Client: The target is the bacterial thiamine biosynthesis protein ThiS: MIYLDDREIPWQEGLTVAAMLAGLADGHLYAVVKLDGRLVSRPHFSTTPIPDGARVRLIPMIAGG

The starting design is a 91-residue minibinder: SEPYIIRRLFEYIEILARLMRERGVTPYGANVEIEEDPEASGETVKIYTAVVRARHRGRDYIVRFPVISEEDVTDEFMEEMARNAADKVAQ

This is the structural model for those sequences.
Amino acid sequence: MIYLDDREIPWQEGLTVAAMLAGLADGHLYAVVKLDGRLVSRPHFSTTPIPDGARVRLIPMIAGG
Amino acid sequence: SEPYIIRRLFEYIEILARLMRERGVTPYGANVEIEEDPEASGETVKIYTAVVRARHRGRDYIVRFPVISEEDVTDEFMEEMARNAADKVAQ
């Protein structure tokens, strides 16, 4: 399991930030995430592995409505 | 460099505002914010954020585009991210 903000999602070997975001309806909106406290920007999403048990924070892009 | 990133973020704002207007969204405020975010190693990283306020169908929205380096402000990424944000607000 990994922790994405307030929820748990399954982990699998080879999981990257890009792959995690592709599983979200709005994943294409994010430009920067925090992975265990480290900032990772979009050009590095596909080459940044997420270890099992990691904590990921999404930096909000759009608010309101 | 910091002046370059800030200049590029104002260009992102112009692109986003144009795409918003094309979709019936009314941008009415914009700025660039700078903040520091401590890393786990104790090293501080600056986050540069373009901020656009917009109104659509009677509702107010804030769009943020955070970047941390010059590779985050290429034309391709800025246009892609601006299009994605304008599309989302216009839904």

Where does it sit?

Consultant: The binder's third strand pairs with the target's tail, M61 to G65. Its first two strands meet target K34, R38 and L39, a loop reaches target S41, P43 and H44, and its second helix covers target H28 to A31 and R42. All structures and outcomes here are computed, with each verdict coming from a model's rating of the interface rather than an experiment.

Client: Each round builds on the best design so far. What does I62F do in the first?

Consultant: Predicted binding is unchanged, so isoleucine stays. Either residue at this third-strand position makes a backbone hydrogen bond with target A63, an interaction that needs no particular side chain.

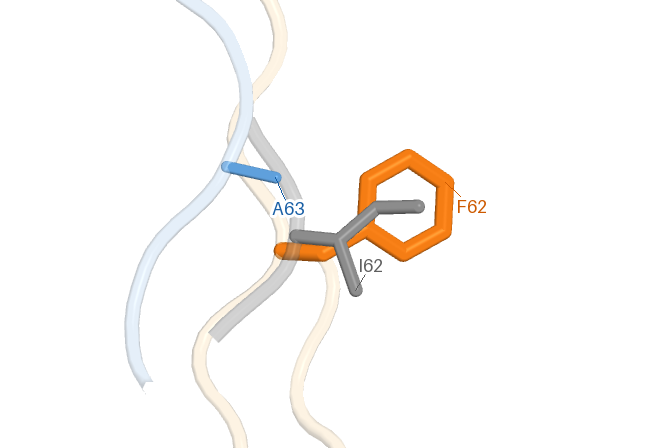
Binder I62F beside target A63, with the old side chain in gray, the new one in orange and the target in blue. Dashes in these pictures mark polar contacts in a single prediction; only those that persist from model to model count as bonds in the text.

Client: And N84G, in the second helix?

Consultant: It is predicted to be neutral and is not kept. Binder N84 rests against target H28 and hydrogen bonds to its backbone, whereas glycine only grazes target L29. The asparagine's contacts appear dispensable.

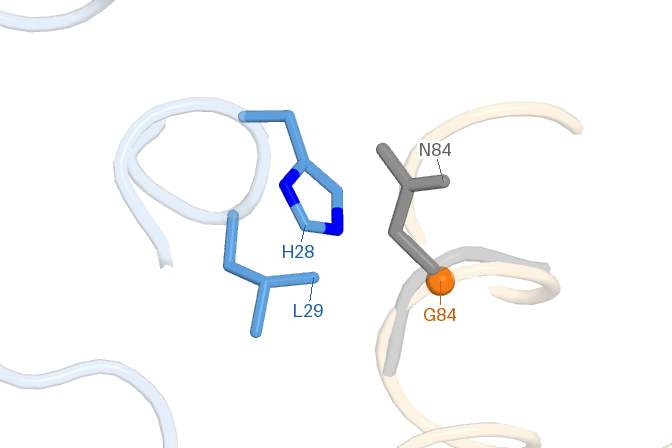
Binder N84G with target H28 and L29.

Client: How does F65D fare?

Consultant: Predicted binding is reduced. Binder F65, in the third strand, lies against target A31; aspartate loses that contact and just brushes target M61. A short, charged side chain probably suits this nonpolar patch poorly, and phenylalanine stays.

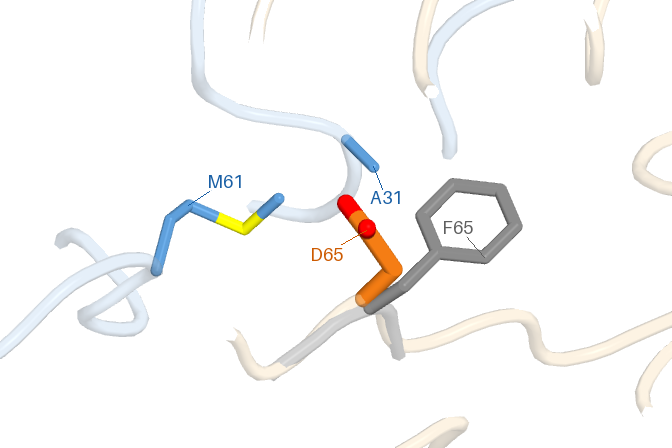
Binder F65D with target A31 and M61.

Client: What about N84S?

Consultant: The score puts it level with the starting design, which remains in place. Serine gives up the hydrogen bond to target H28 and only skims H28 and L29. As with glycine, removing that bond has no evident cost.

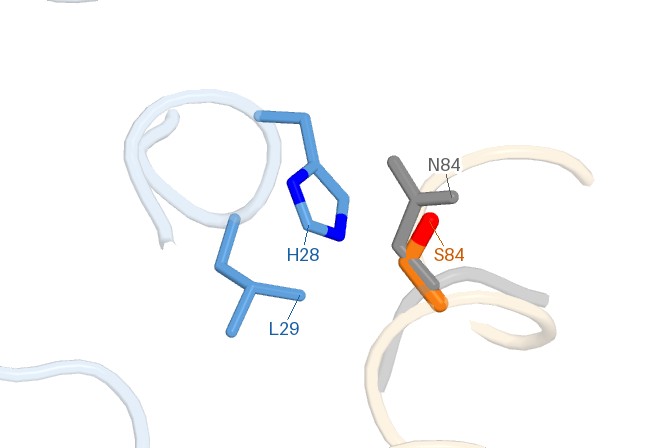
Binder N84S with target H28 and L29.

Client: Round five is R64I, in the third strand.

Consultant: It is predicted to bind worse and is dropped. The backbone hydrogen bond and packing with target M61 survive, and isoleucine adds contact with target P60. Binder E39 also gains a salt bridge to target K34, and binder V63 meets target I62. These added contacts leave the loss unexplained.

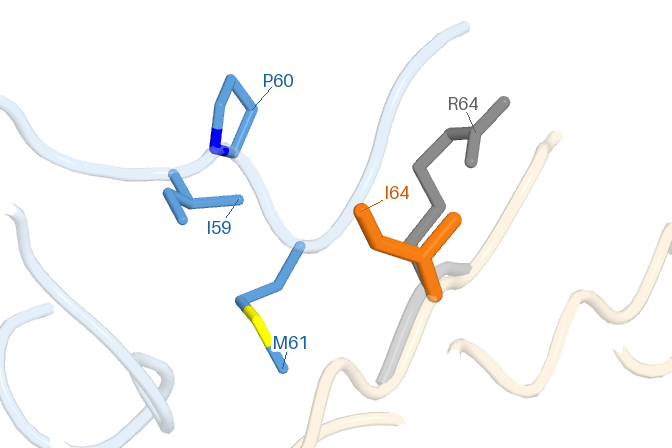
Binder R64I with target I59, P60 and M61.

Client: What happens with M81E?

Consultant: That is a predicted loss, so methionine stays. From the second helix, binder M81 nestles among target L29, Y30, A31 and R42. Glutamate trades all that packing for a salt bridge to R42. The charge pair apparently cannot make up for the lost hydrophobic cover.

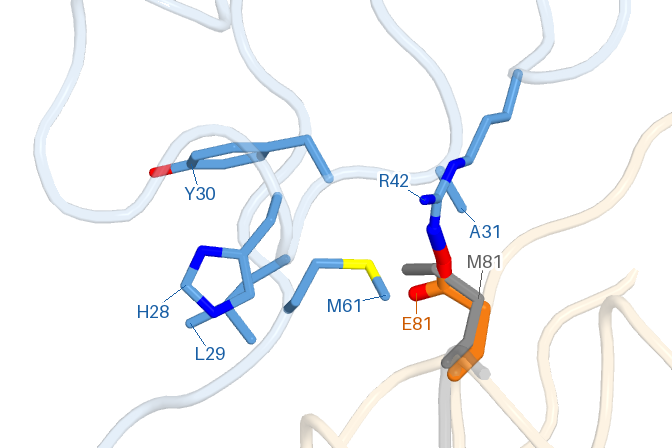
Binder M81E with target H28 to A31, R42 and M61.

Client: And D37A, in the first strand?

Consultant: Predicted binding is greatly reduced, and the substitution is discarded. Alanine still touches target L39 but cannot form the aspartate's salt bridge to target K34. Binder residues 38 to 40 make new hydrogen bonds with target R38 and L39, while binder V45, F65 and P66 lose contact with target L39, A31 and V32, respectively. This suggests that the salt bridge helps position the wider interface.

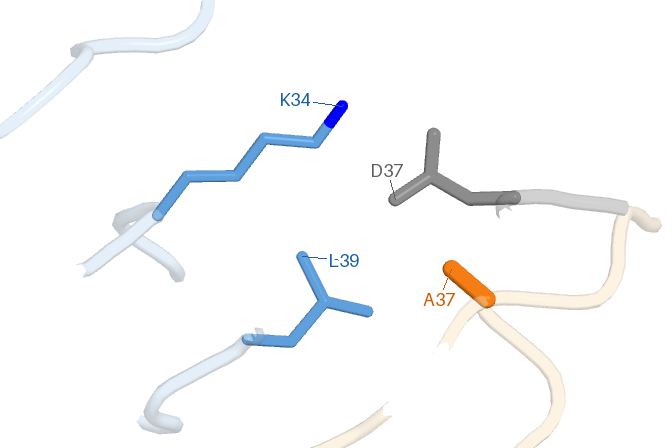
Binder D37A with target K34 and L39.

Client: What does R64E do?

Consultant: It is inferior by the score, so arginine remains. Glutamate keeps the backbone hydrogen bond to target M61 but no longer packs against it. Elsewhere, binder E39, V63 and F65 gain contacts with target K34, I62 and M61, respectively. Lost packing is an incomplete explanation, since isoleucine retains it and also falls behind.

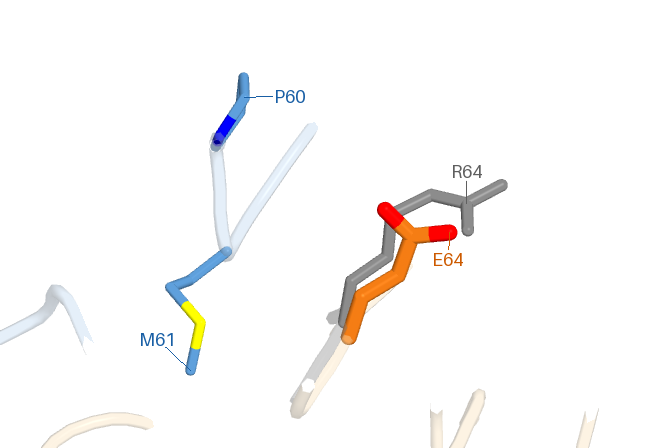
Binder R64E with target P60 and M61.

Client: Round nine is E71T, in the loop after the third strand.

Consultant: It is predicted to be deleterious and is set aside. Binder E71 lies along target P43 and H44 and hydrogen bonds to the histidine. Threonine scarcely reaches P43; although it can form hydrogen bonds, it is probably too short to make this one.

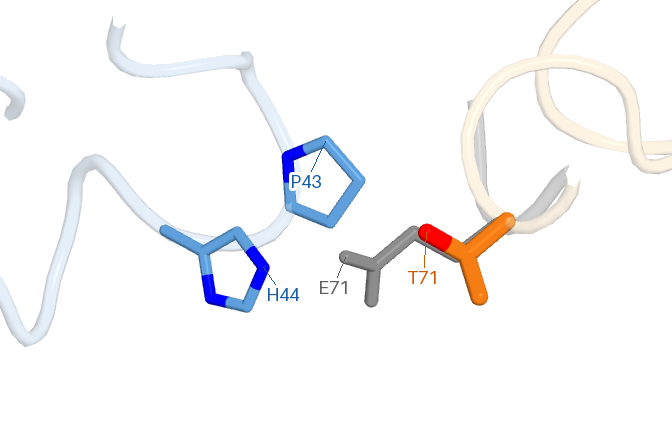
Binder E71T with target P43 and H44.

Client: And I68T, in the same loop?

Consultant: This is a large predicted loss, so isoleucine stays. Binder I68 sits against target L39 and S41. Threonine keeps touching S41 and hydrogen bonds to it, but lets go of L39. Binder D37 also loses its salt bridge, and binder V45 and F65 lose their packing. New contacts from binder E71 to target R42, and from binder F77 and E80 to target L29, do not compensate. A hydrophobic side chain here seems to keep the binder seated.

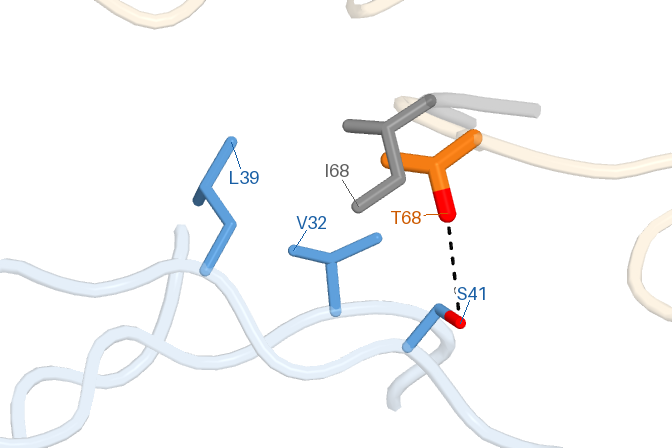
Binder I68T with target V32, L39 and S41.

Client: What about the pair I68V/N84E?

Consultant: It is predicted to bind much worse, and neither substitution is kept. Valine holds on to target L39 but loses S41, while glutamate has no lasting contact in place of the asparagine's bond to target H28. Binder P66 also parts from target M61. The earlier tolerance at binder position 84 casts suspicion on valine, but neither glycine nor serine carries a charge, so the cause stays open.

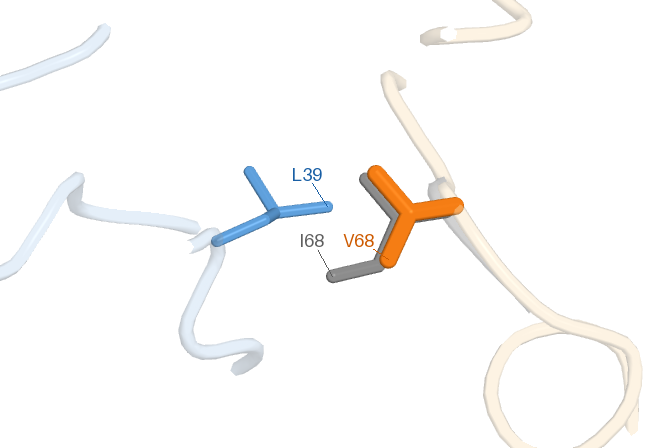
Binder I68V with target L39, the old binder overlaid on the new pose.

Client: Round twelve is M81L.

Consultant: Predicted binding is improved, making this the best design so far. Where methionine touches target L29, Y30, A31 and R42, leucine settles against target R42 and M61, and binder P66 loses its own contact with M61. Leucine is hydrophobic, less flexible than methionine and comfortable in a helix, which may give a better fit, though the contacts alone do not establish why.

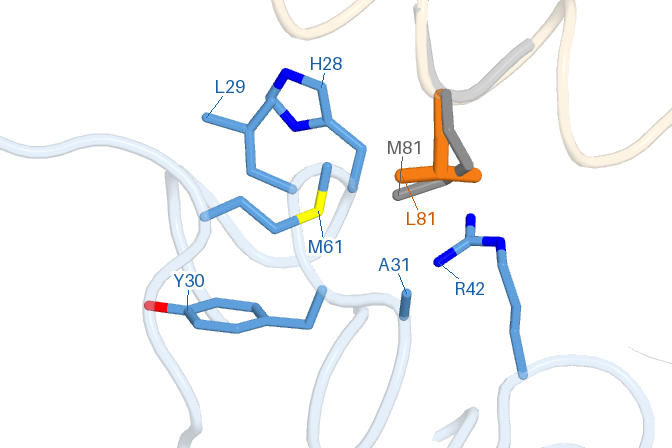
Binder M81L with target H28 to A31, R42 and M61.

Client: With M81L carried forward, what does E39Q do?

Consultant: It is predicted to be beneficial and joins the best design so far. Binder E39, in the first strand, only brushes target G37, R38 and L39. Glutamine lies against L39 and hydrogen bonds to its backbone. The backbone of binder P38 now bonds to target K34, and binder A40 pairs with target G37. An uncharged amide can both donate and accept hydrogen bonds, which plausibly helps this segment close onto the target's strand edge.

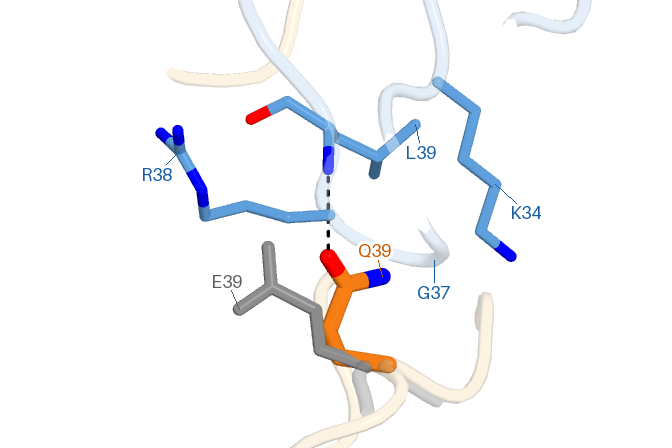
Binder E39Q with target K34, G37, R38 and L39.

Client: And R8K, in the first helix?

Consultant: Predicted binding is about the same, and arginine is retained. Neither residue makes a persistent contact with the target, and the positive charge is conserved.

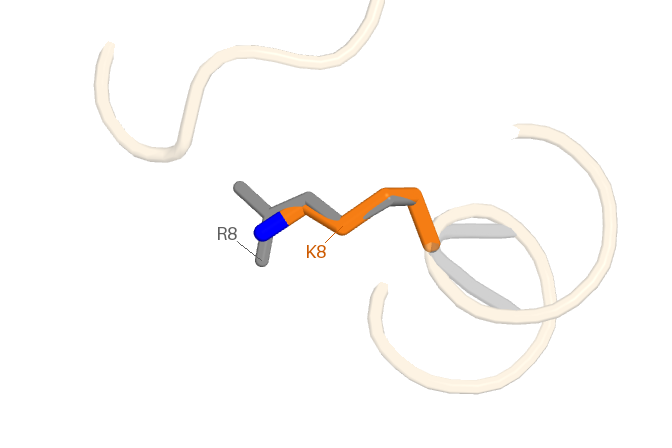
Binder R8K, with no target residue near enough to be drawn.

Client: How does Y61Q fare?

Consultant: By the score it is inferior, so tyrosine stays. Binder Y61, in the third strand, lies over target G64 and G65; glutamine makes only glancing contact with target I62, A63 and G64. Glycines leave their backbone exposed, and a flat aromatic ring probably covers it better than a flexible polar chain.

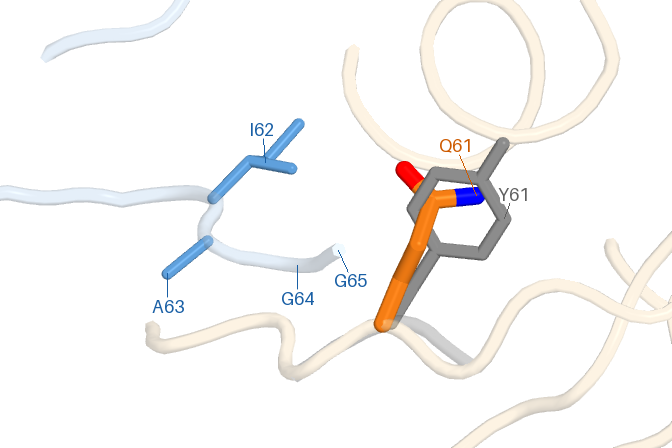
Binder Y61Q with target I62, A63, G64 and G65.

Client: What about its neighbor, with I62V?

Consultant: The prediction is neutral, and valine is not adopted. The backbone hydrogen bond to target A63 persists, as it does with phenylalanine. Among these hydrophobic residues, size seems to matter little.

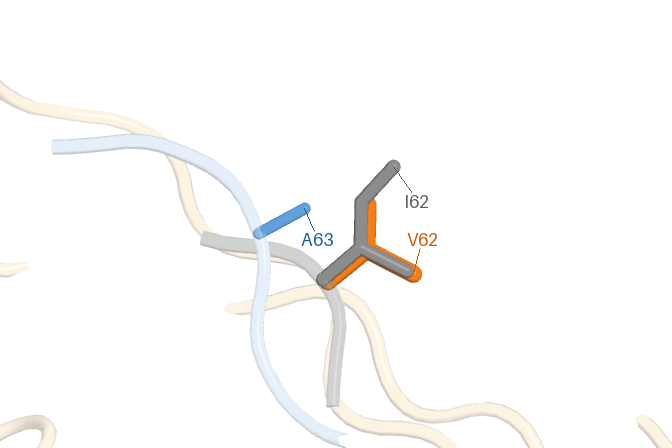
Binder I62V with target A63.

Client: Round seventeen combines E71D/L81S.

Consultant: Together they reduce predicted binding, and both are dropped. Aspartate loses the hydrogen bond to target H44 and hardly reaches target P43. Binder L81, which in this design rests on target L29 and R42, becomes a serine that just grazes target R42 and M61. Both side chains are shorter, and either could be responsible.

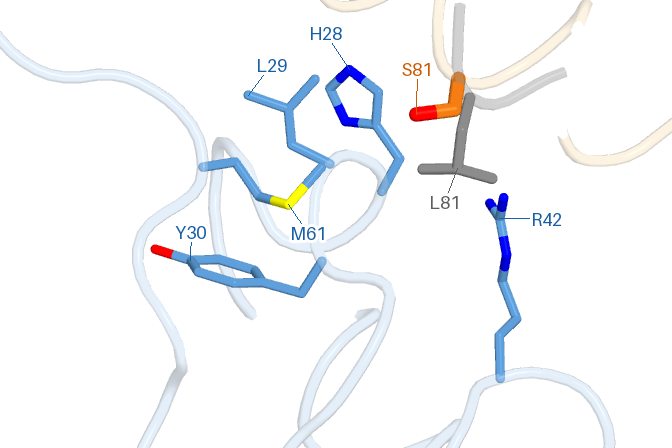
Binder L81S with target H28, L29, Y30, R42 and M61.

Client: And the pair Y12F/F77L?

Consultant: It gives a predicted gain and becomes the best design so far. Binder position 12, in the first helix, has no stable target contact before or after. In the second helix, L77 covers target R42 and P43 just as F77 does. Binder F65 gains contact with target M61, and binder L81 with target A31. The smaller leucine may let its neighbors settle closer, but Y12F could act through the binder's fold, so neither can take the credit alone.

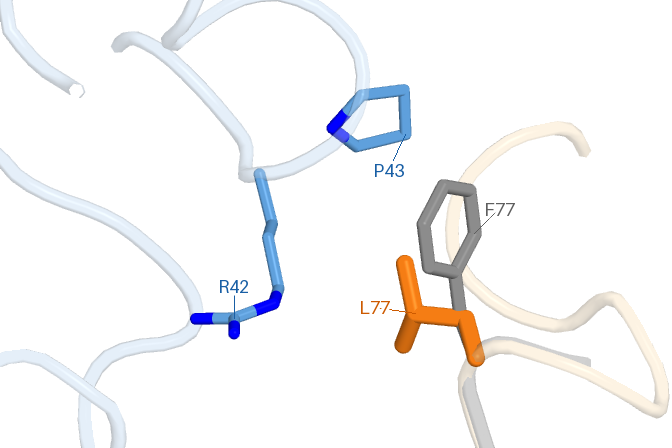
Binder F77L with target R42 and P43.

Client: What does R64I do on this background?

Consultant: Predicted binding is unchanged, so arginine stays. Isoleucine preserves the backbone hydrogen bond to target M61 and adds packing there, while binder F65 loses its contact with M61; the two effects may cancel. The same substitution is a predicted loss in round five, so its effect appears to depend on the surrounding design.

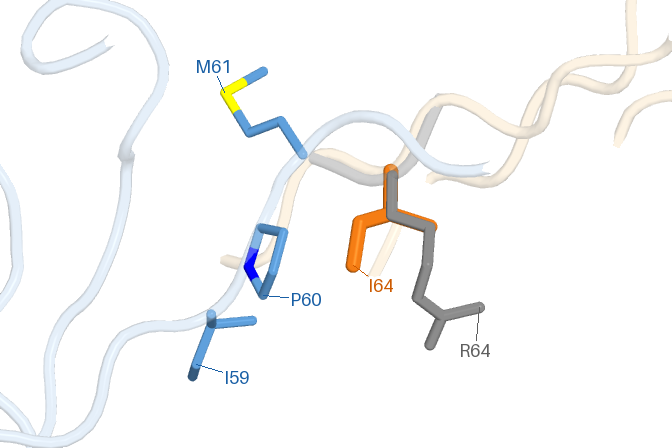
Binder R64I with target I59, P60 and M61.

Client: Which design is best overall?

Consultant: The one carrying Y12F/E39Q/F77L/M81L. It is predicted to bind far better than the start, and its interface is modelled with confidence. Its sequence is: SEPYIIRRLFEFIEILARLMRERGVTPYGANVEIEEDPQASGETVKIYTAVVRARHRGRDYIVRFPVISEEDVTDELMEELARNAADKVAQ

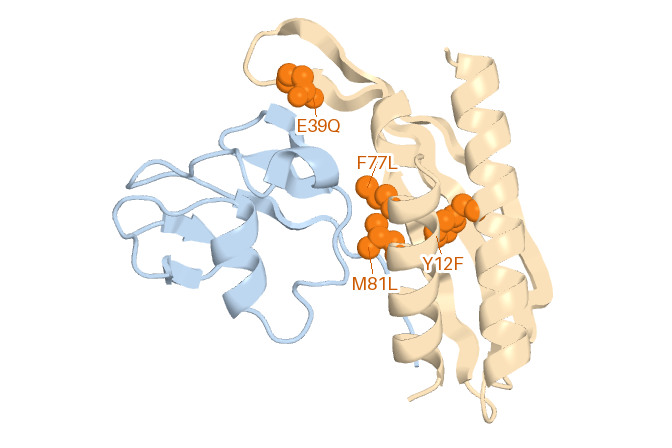
The whole final complex, with the target in pale blue, the binder in pale orange and the side chains that differ from the start as orange spheres.

Client: So what does this target want from a binder?

Consultant: The predictions favor a strand paired with the target's tail, with aromatic binder Y61 over target G64 and G65, and hydrophobic binder F65 against target A31 and M61. They especially favor binder D37 for its salt bridge to target K34, and binder I68 for its packing across target L39 and S41. Glutamine suits binder position 39 beside the target's backbone, and the long glutamate at 71 reaches target H44. In the binder's second helix, leucine is preferred at 81, and also at 77 when accompanied by Y12F.

Binder position 62 tolerates other hydrophobic residues, 84 tolerates small ones, and 64 depends on context, with nothing tried outdoing arginine. The predictions disfavor acidic residues at binder positions 65 and 81, removing the charge at 37, threonine at 68, losing the ring at 61, and shortening 71. Above all, they warn against giving up hydrophobic packing for a new salt bridge or hydrogen bond.